Mutating a nanobody against ribosomal protein bS20

The nanobody covered a helical surface on small ribosomal subunit protein bS20 from Spirochaetota, where hydrophobic side chains lay among lysines, arginines and a glutamate. All structures and binding effects described here were computed, and none was measured.

Target sequence: MPNNLNAAKRQRQNVSRRLRNRTVKSSCKTAIKAFEVALKDNNKEVAEEKFKLSVKMLDSAAGKGIFHKNTVARKKSRMSAALAGINA

Starting nanobody: QVQLVESGGGMVQPGGSLRLSCAASGFTFSDYYMSWVRRAPGKGPEWVSTIFPKGSLSYYADSVKGRFTISRDNAKNTLYLQMNSLKPEDTALYYCARMDSAFGDPEEADYWGQGTQVTVSS

Computed backbone of the complex, before any changes:
């Protein structure tokens, strides 16, 4: 029974981690979409606000291992390039 | 049937210019982000540039900024890439990619064409 209890504990932890990861991914996507909308609307102040939020959320997700750091770096670089386009 | 057909590639000397075209059909072109992606020999896909659905905003990889200009003509369902001051490192197969978001990796494109070859050599 101890091995079955340890296996059950590991399974509960795996399910909870998958749900948390999916929730974090969805929250990142929502923040990035808000940034996209601000860019479409040529709203510089809102775009800068949403950029900062998205970067913070992406960096946090990378620290949790939800996204690979290289994937986050590429996405941040593209977002930064897009923001520079509106500011120019 | 979604189709993307790239053209305009060729051989040029360093410092030269080329204009790539991508003819789109089978979807409402003006609803989509469009990207240029390139694949150099022995390398994986590299994002080059993305343009917003209405053409209101475009942005570029650092390696091409100031030299390349992405544009679109939504009335003609055509995407363009004007490439100036070409360098040997710009040698690659260039793909037109349809994106449903502004910041997706090249692997997230839902359709792309067969590509057009750009070769920059002295």

Numbering is sequential along each chain and follows no antibody scheme. At the start, the binder's CDR3 loop set Phe103 among target residues including Ile32, Phe35, Leu39 and Met79, and paired Asp105 with target Arg74 and Arg78. Tyr33 in CDR1 and the backbone of Ala102 in CDR3 hydrogen-bonded to target Glu36. Phe52, Leu57 and Tyr59 in CDR2 added packing, as did framework Trp47. Each variant was made from, and compared with, the best design so far, called the reference.

1. Tyr59→Leu in CDR2 gave a better predicted binder. The tyrosine had rested against target Arg78, Ala81 and Ala82, while the smaller leucine met only Ala82. Hydrogen bonds appeared in CDR3, from the Asp100 backbone to target Lys33 and from Ser101 to target Glu36, so the gain may have come from the binder settling differently. This variant became the reference.

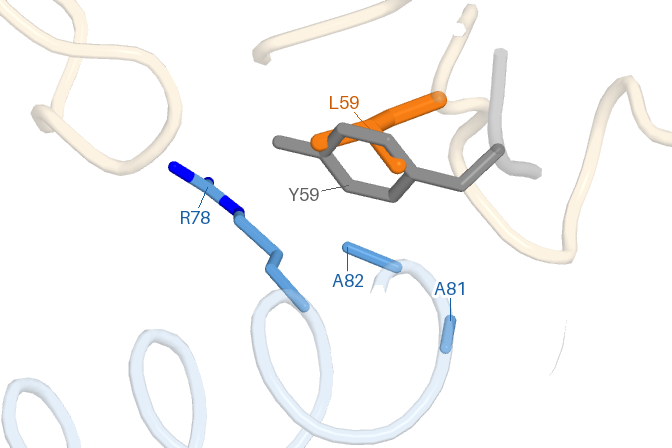
Tyr59→Leu beside target Arg78, Ala81 and Ala82, with the old side chain gray, the new one orange and target residues blue. The close-ups each come from a single predicted structure, whose polar contacts are dashed; the discussion ignores those that don't recur across predictions.

2. With Ser101→Trp in CDR3, computed binding went down. The indole lay against target Lys29, Ile32 and Lys33, and binder Asp105 gained a salt bridge to target Lys75. Those additions apparently did not make up for losing the serine's hydrogen bond to target Glu36, the Asp100 backbone bond to Lys33 and the packing of Phe103 against Glu36.

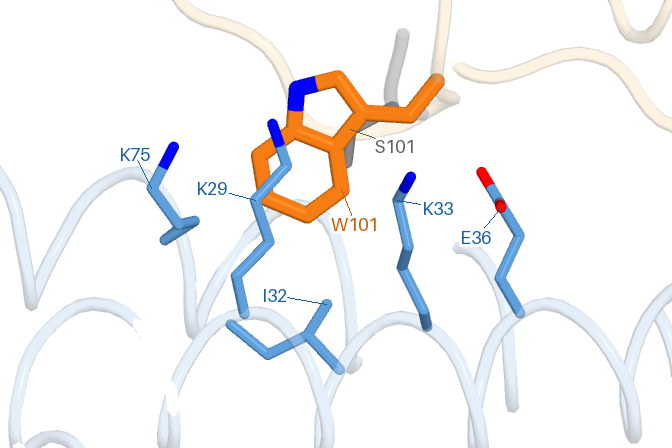
Ser101→Trp with target Lys29, Ile32, Lys33, Glu36 and Lys75.

3. Phe103→Gly in CDR3 was far inferior by the score. The ring had touched target Phe35, Glu36, Leu39, Arg78, Met79 and Ala82, and without it the binder could not be placed reliably. Glycine has no side chain to cover this patch and also loosens a loop, so the mutation probably removed a hydrophobic anchor.

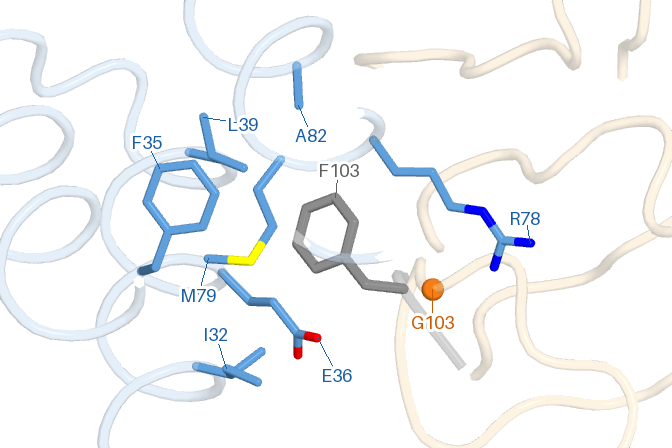
Phe103→Gly laid onto the reference pose, near target Ile32, Phe35, Leu39 and Met79.

4. Pro106→Ala + Glu107→Asp, both in CDR3, raised computed binding. Neither position had a lasting contact with the target before or after, though binder Leu57 newly reached target Ile86. Replacing a proline can change the shapes open to a loop, but the contacts did not establish a cause or single out either mutation. Both were carried forward.

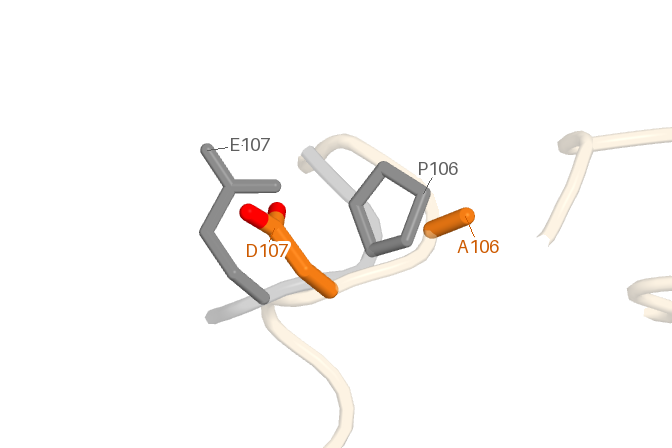
Pro106→Ala + Glu107→Asp, with no target residue close enough to be drawn.

5. Tyr33→Lys in CDR1 made a much poorer predicted binder. The tyrosine had hydrogen-bonded to target Glu36 and leaned on both Glu36 and Lys40, whereas the variant had no dependable modelled position. A lysine could in principle pair with the glutamate, but it lacks the flat ring and may have been repelled by Lys40.

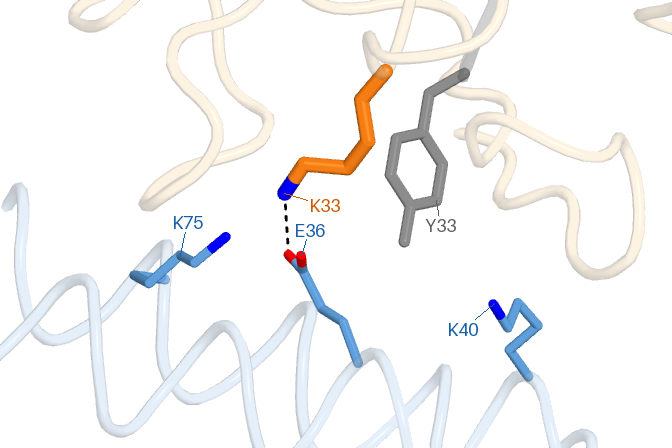
Tyr33→Lys with target Glu36, Lys40 and Lys75.

6. Ser101→Gln was inferior to the reference by the score. Glutamine only grazed target Glu36 and Lys75, failing to reproduce the serine's hydrogen bond. The binder also lost the Leu57 contact with target Ile86 and the Asp100 backbone bond to target Lys33. Polarity alone seemed insufficient, perhaps because the longer side chain put its donor in an unsuitable place.

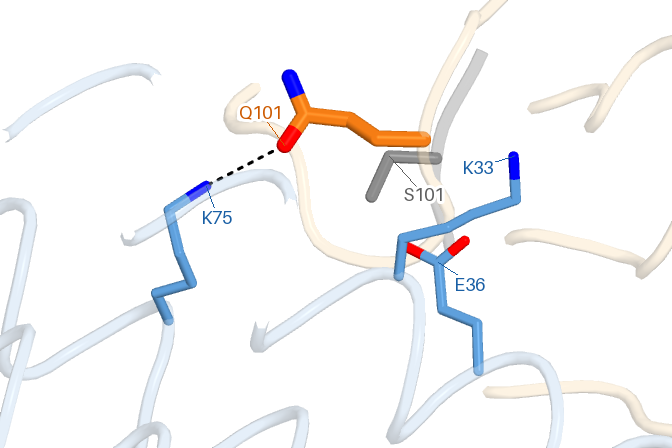
Ser101→Gln near target Lys33, Glu36 and Lys75.

7. Computed binding fell sharply with Pro53→Leu + Ser101→Val. In CDR2, leucine lay against target Lys40 as proline had, while in CDR3 valine exchanged the hydrogen bond to target Glu36 for contact with Lys33. Binder Tyr33 and Phe52 both lost their packing against Lys40, and Leu57 left target Ile86. Either mutation, or both, could have caused this wider loosening.

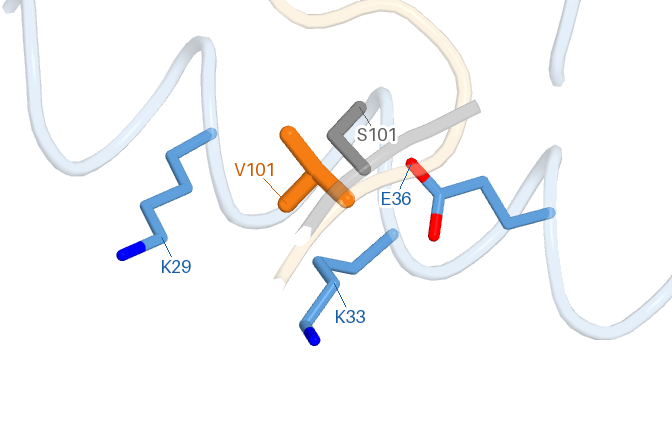
Ser101→Val with target Lys29, Lys33 and Glu36.

8. Tyr33→Leu + Leu57→Tyr produced a far poorer predicted binder. No trustworthy arrangement of the complex emerged. Leucine could not supply the hydrogen bond that Tyr33 had made to target Glu36, and a tyrosine may have fitted badly where Leu57 had met target Ala82, Gly85 and Ile86. The two effects could not be separated.

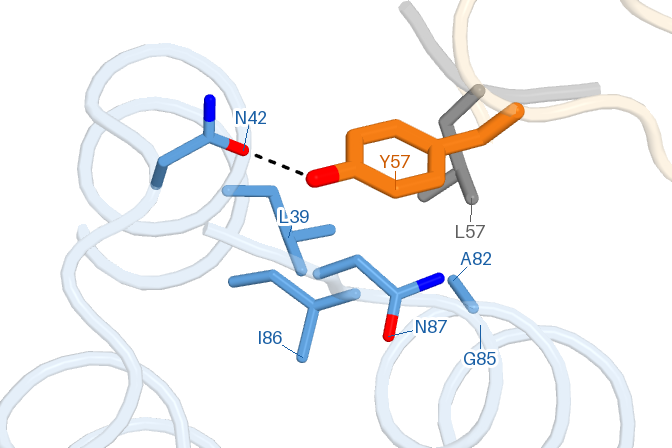
Leu57→Tyr near target Leu39, Ala82, Gly85 and Ile86.

9. Ser101→Leu sent computed binding far down. Leucine rested against target Lys29 and Lys33 but had no hydroxyl to offer Glu36. The Asp100 backbone bond to Lys33 disappeared, as did the contact of binder Phe103 with target Ile32. Since the larger tryptophan had cost less, bulk alone did not explain the size of the drop.

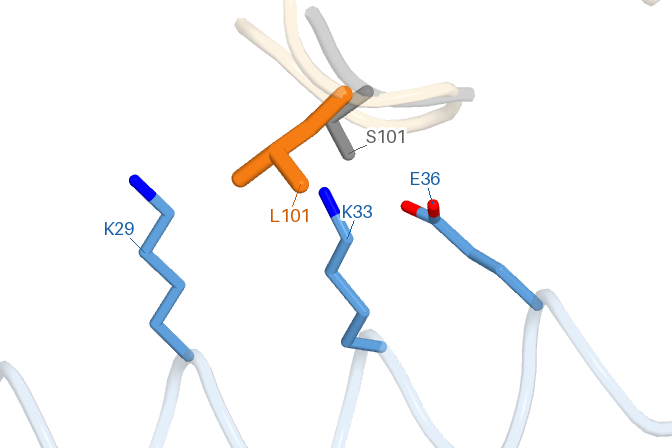
Ser101→Leu beside target Lys29, Lys33 and Glu36.

10. By the score, Phe103→Ile was greatly inferior. Isoleucine touched target Ile32, Lys75, Arg78 and Met79 but missed Phe35, Glu36, Leu39 and Ala82, and the backbone hydrogen bond moved from Lys75 to Arg78. Binder Tyr33 also lost its bond to Glu36, and Leu57 its contact with target Ile86. The patch appeared to need the breadth of a ring as well as hydrophobicity.

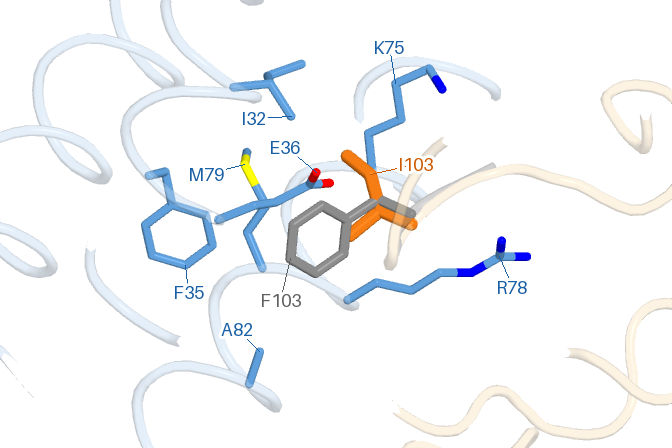
Phe103→Ile among target Ile32, Phe35, Lys75, Arg78 and Met79.

11. Leu59→Tyr + Ser101→Met was a much poorer predicted binder. The restored tyrosine met target Arg78 instead of Ala82, and methionine reached target Lys29 with no bond to Glu36. Binder Leu57 again parted from target Ile86. Earlier single mutations at these positions suggested that both changes could have contributed.

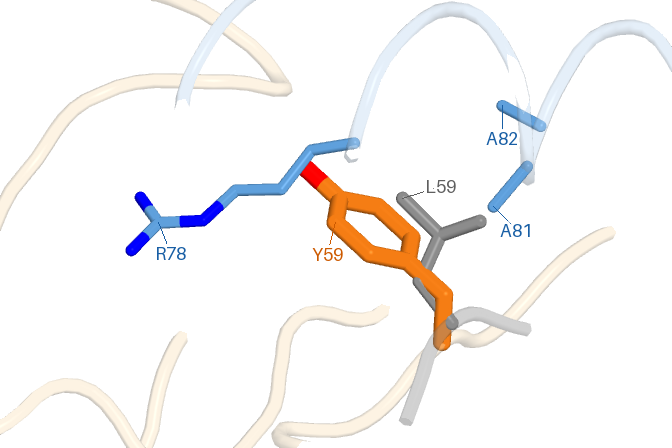
Leu59→Tyr with target Arg78, Ala81 and Ala82.

12. With Ser101→Lys + Gly104→Trp, both in CDR3, computed binding dropped steeply. In the reference, Ser101 had bonded to target Glu36 and the Gly104 backbone to target Arg78. The variant's placement was too uncertain to read contacts from. Tryptophan may have crowded the interface or distorted the loop, while lysine brought positive charge toward an already basic surface.

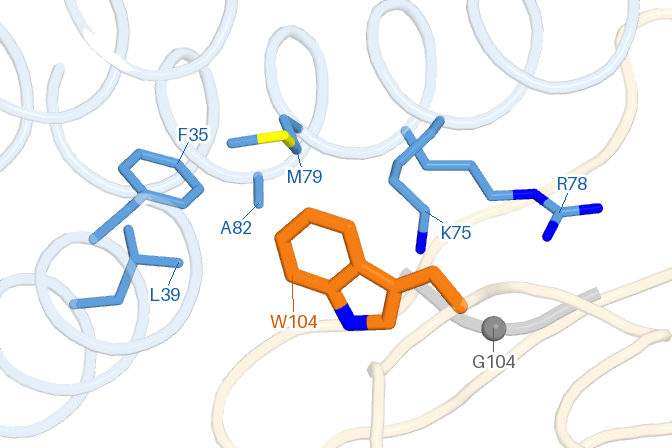
Gly104→Trp near target Phe35, Leu39, Lys75, Arg78 and Met79.

13. Ser101→Lys + Asp105→Tyr came out far inferior by the score. The prediction settled on no convincing complex. Asp105 had formed salt bridges with target Arg74 and Arg78, which a neutral tyrosine cannot do. Together the mutations removed the serine hydroxyl and made CDR3 more positive, plausibly a poor match for this site.

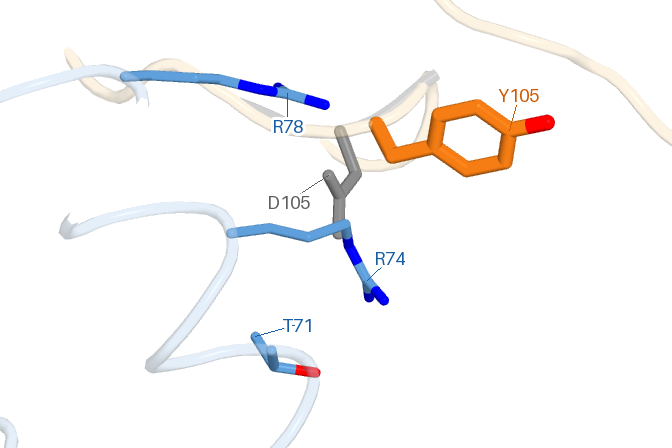
Asp105→Tyr laid onto the reference pose, with target Thr71, Arg74 and Arg78.

14. Leu57→Phe in CDR2 lowered computed binding. The ring kept contact with target Ile86 and reached Leu39, but gave up Ala82 and Gly85, and binder Tyr33 stopped packing against target Lys40. Alanine and glycine leave a helix backbone exposed, and leucine may have fitted that shallow surface more closely than a rigid ring.

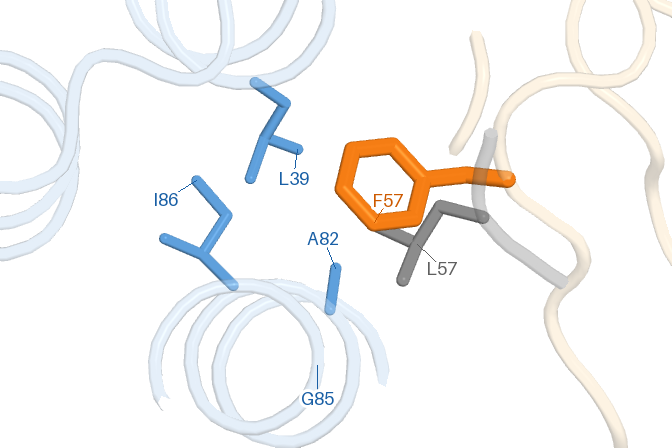
Leu57→Phe beside target Leu39, Ala82, Gly85 and Ile86.

15. Tyr33→Asn yielded a poorer predicted binder. The short amide only brushed target Glu36, losing the tyrosine's hydrogen bond there and its packing against Lys40. Binder Phe52 also came away from Lys40, and Leu57 from target Ile86. Tyrosine probably suited this position because its ring both packed and held a hydroxyl within reach of the glutamate.

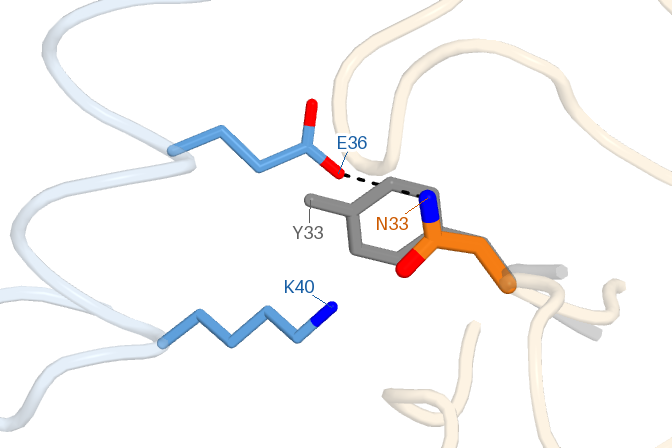
Tyr33→Asn with target Glu36 and Lys40.

16. Computed binding went far down with Ser101→Asp + Asp105→Trp. The binder's position was left unresolved, so only the old contacts offered clues. Aspartate at 101 would put a negative charge near the serine's former partner, target Glu36, and tryptophan at 105 could not keep the salt bridges to target Arg74 and Arg78.

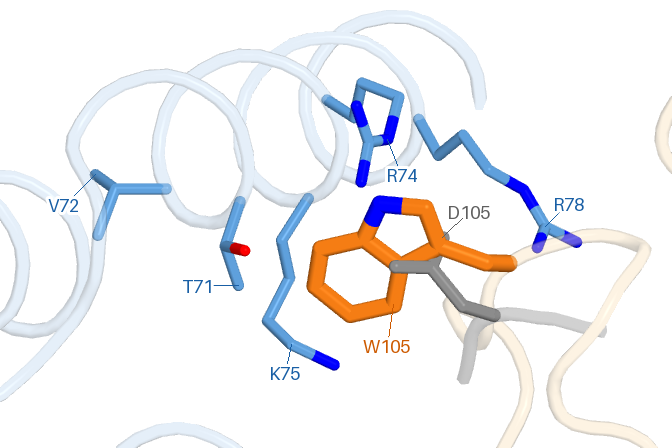
Asp105→Trp near target Thr71, Val72, Arg74, Lys75 and Arg78.

17. Pro53→Asp in CDR2 was superior by the score. Proline had simply rested against target Lys40, whereas aspartate formed a salt bridge with it, and binder Tyr33 gained a hydrogen bond to the same lysine. The carboxylate may have held that flexible side chain where the tyrosine could also engage it. This variant became the reference.

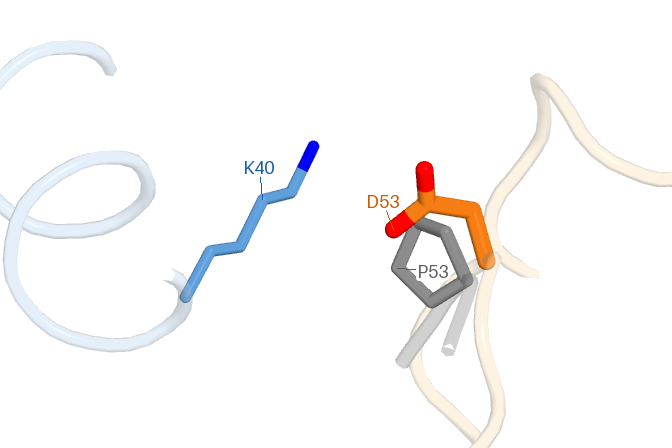
Pro53→Asp beside target Lys40.

The best design overall carried Pro53→Asp + Tyr59→Leu + Pro106→Ala + Glu107→Asp. It was a far better predicted binder than the starting nanobody, and its interface was modelled with confidence.

Final nanobody: QVQLVESGGGMVQPGGSLRLSCAASGFTFSDYYMSWVRRAPGKGPEWVSTIFDKGSLSLYADSVKGRFTISRDNAKNTLYLQMNSLKPEDTALYYCARMDSAFGDADEADYWGQGTQVTVSS

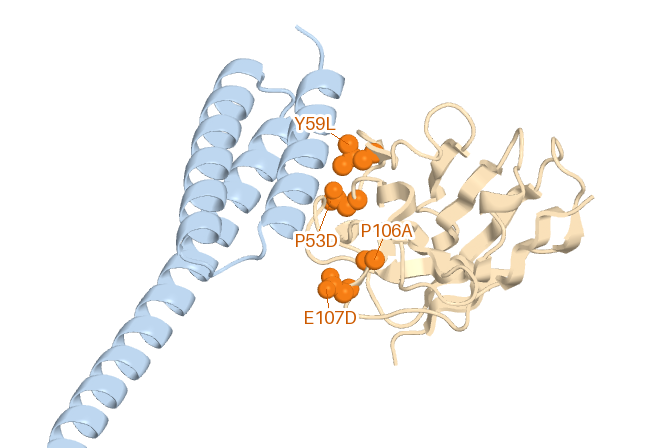
The whole final complex, with the target pale blue, the binder pale orange and the side chains that differ from the start as orange spheres.

Against this surface, the predictions favored an aromatic anchor supported by well-placed polar groups. Binder Phe103 covered the patch around target Ile32, Phe35, Leu39, Met79 and Ala82, where neither glycine nor isoleucine could replace it. Target Glu36 took hydrogen bonds from Tyr33, Ser101 and the Ala102 backbone, suggesting a need for a long aromatic donor at 33 and a small hydroxyl at 101. Every variant that replaced either residue fared worse, even when it added packing.

The predictions also favored acidic binder residues opposite the target's basic ones: Asp53 at Lys40, Asp105 at Arg74 and Arg78, and Glu108 at Lys75. Only Asp53 was tested alone. In CDR2, leucine was preferred to phenylalanine at 57 and to tyrosine at 59, facing the target's small Ala81, Ala82 and Gly85. Binder Trp47 and Phe52 supplied further packing but were never varied. The changes to avoid, by these predictions, were removing the ring at 103, trading hydrogen bonds to Glu36 for hydrophobic contact and, on the weaker evidence of paired mutations, putting bulky aromatics in place of Gly104 or Asp105.